# Side-chain changes at the interface of an antibody Fv and acyl carrier protein

The starting design is an antibody Fv that sits against the helices and loops of its target, acyl carrier protein. All effects on binding described here are predicted from computed structures, and none is measured.

Target: MSYVEAIAQVVSERTGYKAEDITADHTFAELGIDSLDTVELMMALEDVLGFEIELDQAVRTVGELDAFLQGMQG

Starting design: VH: EVKLVESGGGLVQPGGSLKLSCAASGITFSDYSMSWVRQTPEKRLEWVAYIFYIGDVTYYPDTVKGRFTISRDNAKNSLYLQMSSLRSEDTAMYYCARHTEDILPASSMDVWGAGTTVTVSS VL: DIQMTQSPSSLSASLGGKVTITCKASQDIRKLLAWYQHKPGKGPRLLIQYASTLQPDIPSRFTGSGSGRDYSFSISNLEPEDIAIYYCLQEFSGYTFGGGTQLEIK

Numbering is sequential along each chain. Binder residues are marked heavy or light, and all others belong to the target.

In CDR-H3, heavy L104 nestles among target F28, T38, L41 and M42, while CDR-H2 covers the loop from G32 to L36. Light F92 and light Y95 meet V39 and L36 respectively, and light R30 and light K31 pair with target glutamates. Each step is compared with the working design, the best so far.

## 1. Heavy Y59->P

The predicted effect is negative. The CDR-H2 tyrosine hydrogen-bonds to D34 and rests against D34 and L36, whereas the variant cannot be placed reliably. Proline offers neither an aromatic ring nor a hydroxyl and may also disturb the backbone. Tyrosine stays.

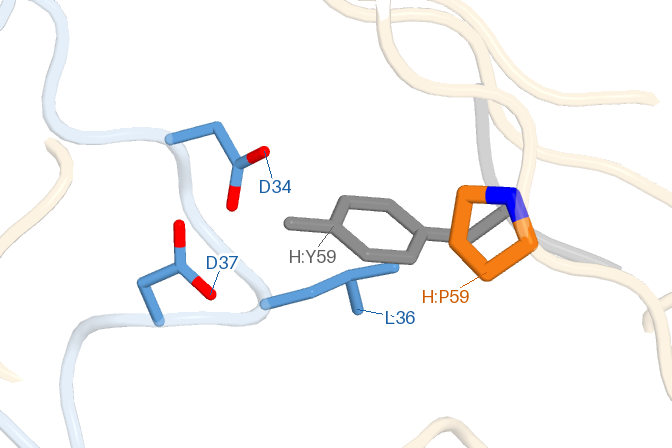
Heavy Y59->P near target D34, L36 and D37, with the old side chain gray, the new one orange and target residues blue. These views use one predicted model apiece and draw its polar contacts as dashes; a bond that most other predictions lack is treated as absent in the text.

## 2. Heavy D102->G

Computed binding goes up, and the swap enters the working design. The CDR-H3 aspartate hydrogen-bonds to S35, while glycine only grazes A29, V59 and R60. Light L32 gains contact with V39, and heavy E101 loses its salt bridge to R60. These contacts do not readily explain the gain, which may come from a freer backbone or less negative charge near an acidic target.

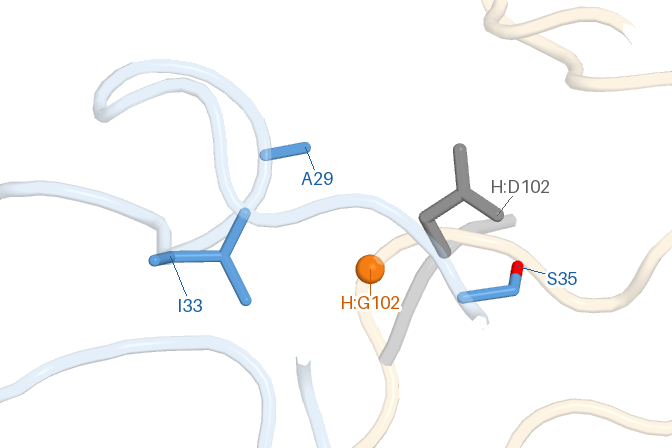
Heavy D102->G beside target A29, I33 and S35.

## 3. Heavy P105->N

The modelled interface deteriorates sharply, so proline is retained. It lies against L55 and makes a backbone hydrogen bond to T38. With asparagine, no dependable binding mode emerges. The rigid ring probably shapes CDR-H3 as well as supplying a nonpolar contact.

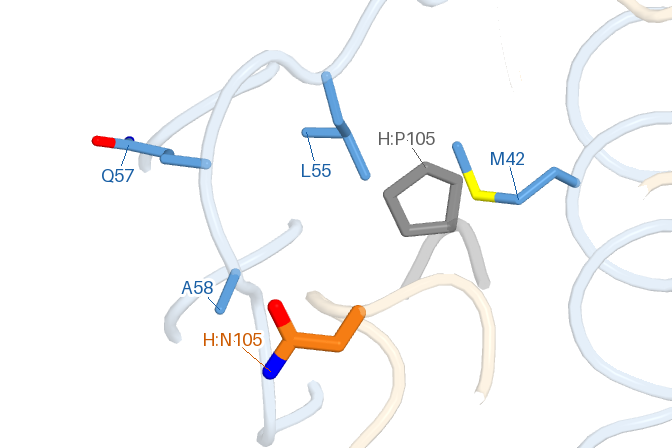
Heavy P105->N, overlaid on the earlier design's pose, with target M42, L55, Q57 and A58.

## 4. Heavy S107->R / light R30->Q

This pair comes out far behind in the prediction and is dropped. Heavy S107 hydrogen-bonds to S35, and light R30 forms salt bridges with E46 and E52. The variant's placement is uncertain. Arginine may crowd S35, and glutamine lacks the charge for a salt bridge, but the effects cannot be separated.

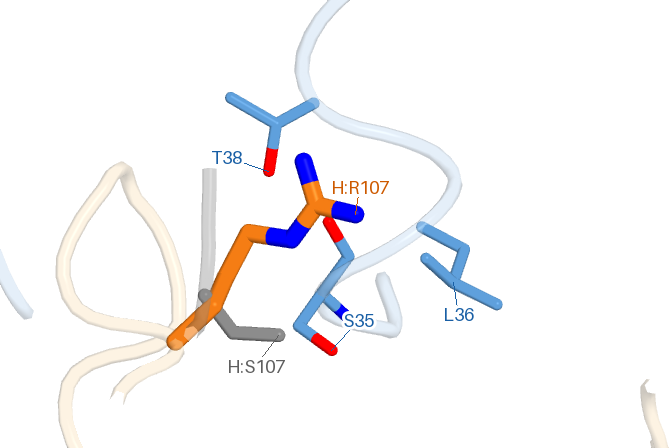
Heavy S107->R near target S35, L36 and T38.

## 5. Heavy Y50->W / heavy E101->L

Computed binding goes down steeply, and neither swap is kept. In the working design, both original residues hydrogen-bond to the side chain and backbone of S35. The variant has no trustworthy pose. Losing polar partners for S35 is a plausible cause, as is tryptophan's bulk, though neither swap is isolated.

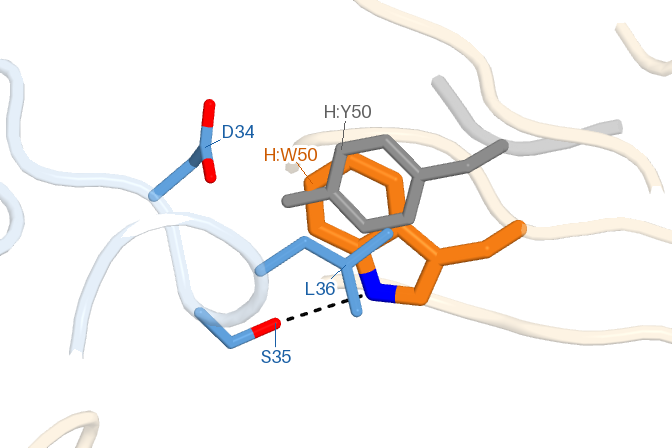
Heavy Y50->W beside target D34, S35 and L36.

## 6. Heavy L104->T

The swap is expected to hurt badly and is set aside. Leucine contacts F28, T38, L41, M42 and V59, and its backbone hydrogen-bonds to that of V59. How the threonine variant sits is unresolved, but its short, polar side chain seems ill suited to this largely hydrophobic pocket.

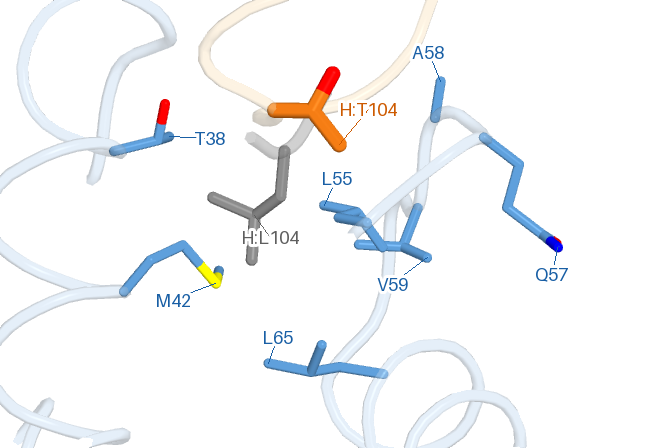
Heavy L104->T among target T38, M42, L55, V59 and L65.

## 7. Heavy L104->I

Isoleucine comes out behind in the prediction, so leucine remains. The backbone bond to V59 survives, but the side chain exchanges L41 for L55. Heavy I103 shifts from A58 to T38, heavy E101 regains its salt bridge to R60, and light L32 leaves V39. Like threonine, isoleucine branches next to the backbone, which suggests that the pocket selects for shape as well as hydrophobicity.

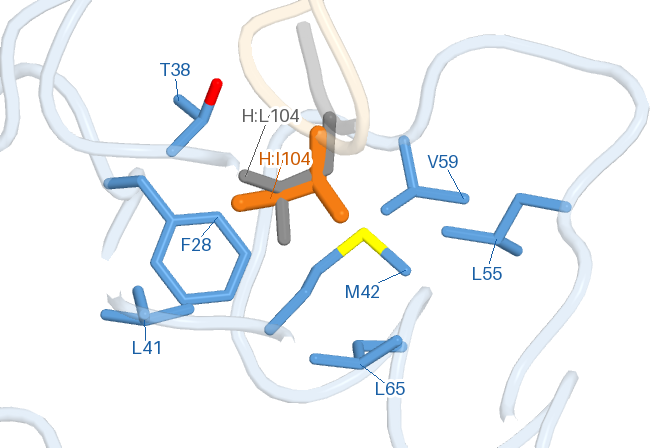
Heavy L104->I among target F28, T38, L41, M42, L55 and V59.

## 8. Light L32->F

The modelled interface deteriorates, and the swap is discarded. Either residue at this CDR-L1 position touches V39. Heavy S107 gains packing against S35, but heavy Y50 loses D34, light Y50 loses Q57, and heavy Y53 loses its hydrogen bond to the A29 backbone. The larger ring may nudge the whole Fv out of position.

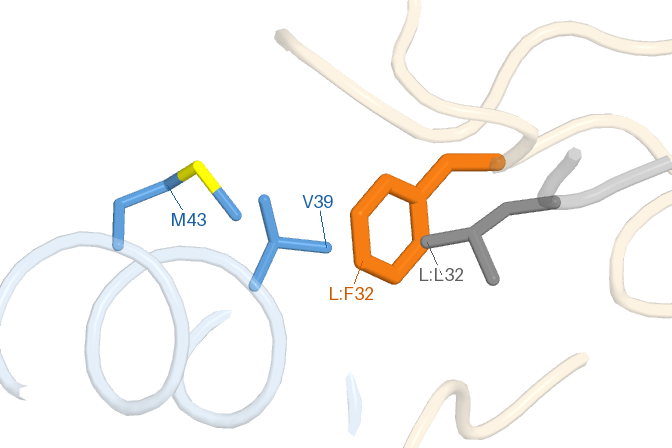
Light L32->F near target V39 and M43.

## 9. Light F92->L

Computed binding goes down, leaving the working design unchanged. Leucine preserves this CDR-L3 position's contact with V39, but light L32 loses its own. An aromatic ring probably covers this stretch of helix more fully.

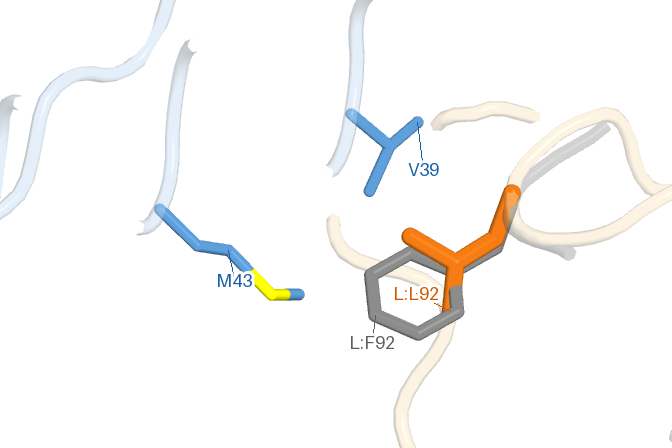
Light F92->L beside target V39 and M43.

## 10. Heavy S33->D

The predicted effect is positive, and aspartate is carried forward. The CDR-H1 serine has no consistent target contact, whereas aspartate hydrogen-bonds to the backbone and side chain of S35. Heavy Y50 gives up its bond to that side chain. The carboxylate's longer reach and strength as an acceptor apparently outweigh this loss.

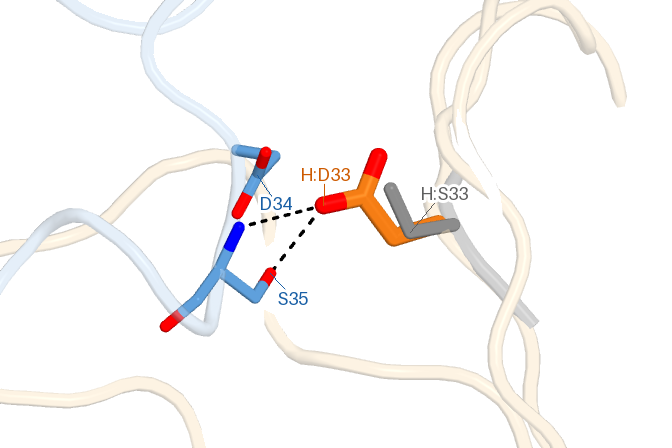
Heavy S33->D beside target D34 and S35.

## 11. Heavy I103->K

The modelled interface improves, and lysine joins the working design. Isoleucine leans on A58, while lysine lies along F28 and A29, hydrogen-bonds to S35 and pairs its backbone with that of V59. Heavy Y50 recovers its S35 bond, heavy E101 meets R60, and light Y50 reaches A58. In exchange, heavy D33 loses the S35 backbone and light L32 loses V39. Lysine likely suits the site by combining a long nonpolar stem with a charged, hydrogen-bonding tip.

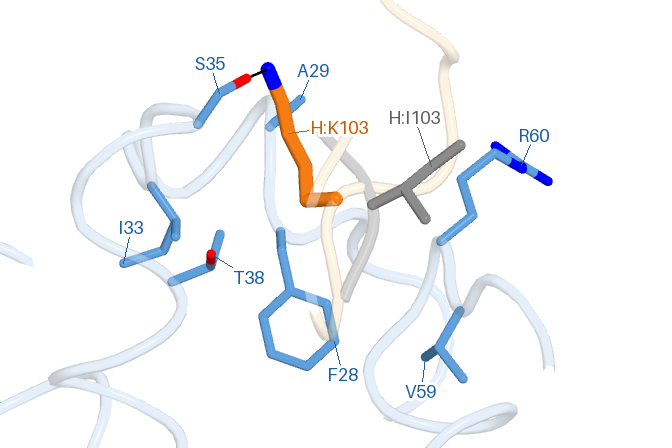
Heavy I103->K among target F28, A29, I33, S35, T38 and V59.

## 12. Heavy Y50->F

The predicted effect is strongly negative, so tyrosine stays. Phenylalanine still covers D34, S35 and L36 but cannot hydrogen-bond to S35. Heavy D33 regains the S35 backbone and heavy W47 touches L36, without making up the difference. Since only the hydroxyl is removed, its bonds appear central to the interface.

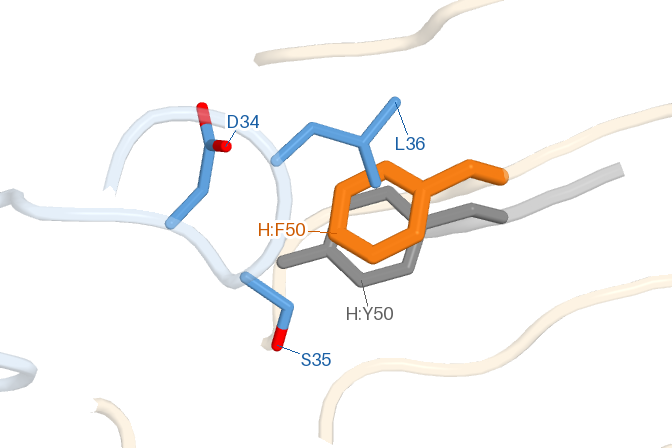
Heavy Y50->F beside target D34, S35 and L36.

## 13. Light K31->P

Proline is expected to hurt and is not adopted. Lysine lies against E54 and forms a salt bridge with it, while proline scarcely reaches it. Neighbouring light R30 also loses its bridge to E52, so the swap may distort CDR-L1 besides removing a complementary charge.

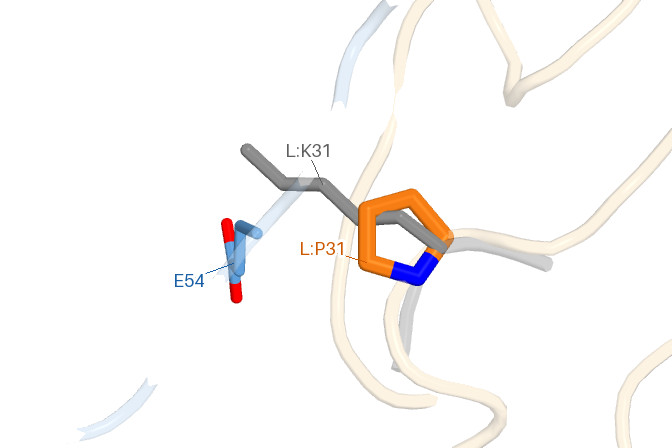
Light K31->P near target E54.

## 14. Light Y95->N

Computed binding goes down by a wide margin, and tyrosine is kept. Its ring meets L36 from CDR-L3, whereas asparagine makes no lasting contact. Heavy E101 regains its R60 salt bridge, but uncovering the hydrophobic L36 presumably costs much more.

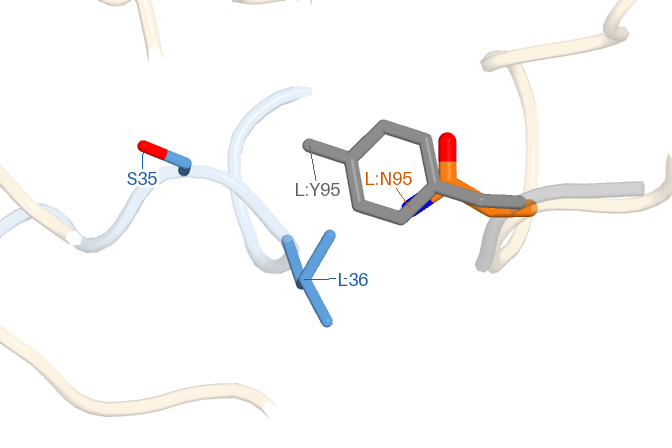
Light Y95->N near target S35 and L36.

## 15. Heavy S107->T / light F92->Y

The pair comes out ahead in the prediction, and both swaps are kept. Threonine preserves serine's hydrogen bond to S35 and adds packing there, plausibly through its methyl group. Light F92 touches V39 and M43 at this stage, while tyrosine holds only V39. Neither swap can be credited alone.

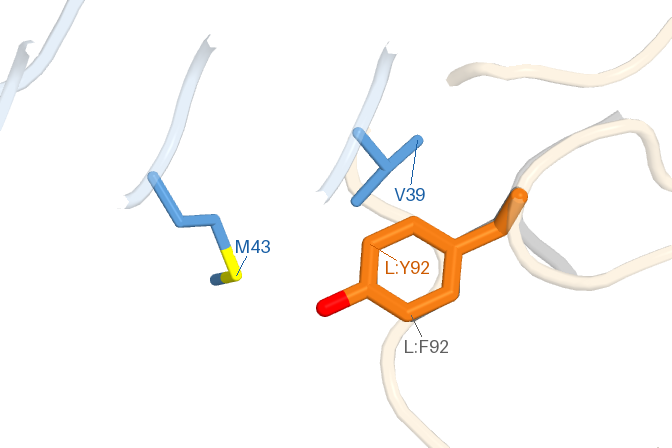
Light F92->Y beside target V39 and M43.

## The final design and what the target favors

The best design carries heavy S33->D / heavy D102->G / heavy I103->K / heavy S107->T / light F92->Y. It comes out far ahead of the start in the prediction, with a confidently modelled interface.

Final design: VH: EVKLVESGGGLVQPGGSLKLSCAASGITFSDYDMSWVRQTPEKRLEWVAYIFYIGDVTYYPDTVKGRFTISRDNAKNSLYLQMSSLRSEDTAMYYCARHTEGKLPATSMDVWGAGTTVTVSS VL: DIQMTQSPSSLSASLGGKVTITCKASQDIRKLLAWYQHKPGKGPRLLIQYASTLQPDIPSRFTGSGSGRDYSFSISNLEPEDIAIYYCLQEYSGYTFGGGTQLEIK

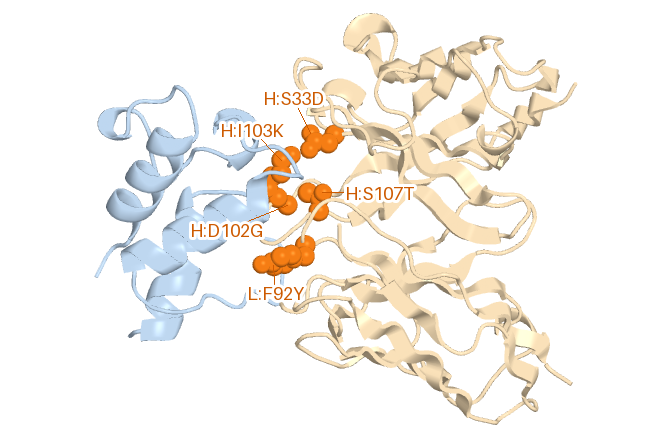
The final complex, with the target pale blue, the binder pale orange and side chains that differ from the start as orange spheres.

The predictions favor surrounding target S35 with hydrogen-bonding partners: tyrosine at heavy 50, aspartate at heavy 33 and a small hydroxyl-bearing residue at heavy 107. In CDR-H3 they prefer glycine at heavy 102, lysine at heavy 103, leucine in the hydrophobic pocket at heavy 104 and proline at heavy 105.

Around this core, they favor aromatic rings at heavy 59, light 92 and light 95, although the last is not among the final model's steady contacts. Positive charge in CDR-L1 appears to suit target E46 and E54. The changes to avoid are removing the heavy Y50 hydroxyl, placing a beta-branched residue at heavy 104, enlarging light L32 to phenylalanine, shrinking these aromatics, and putting proline at heavy 59 or light 31.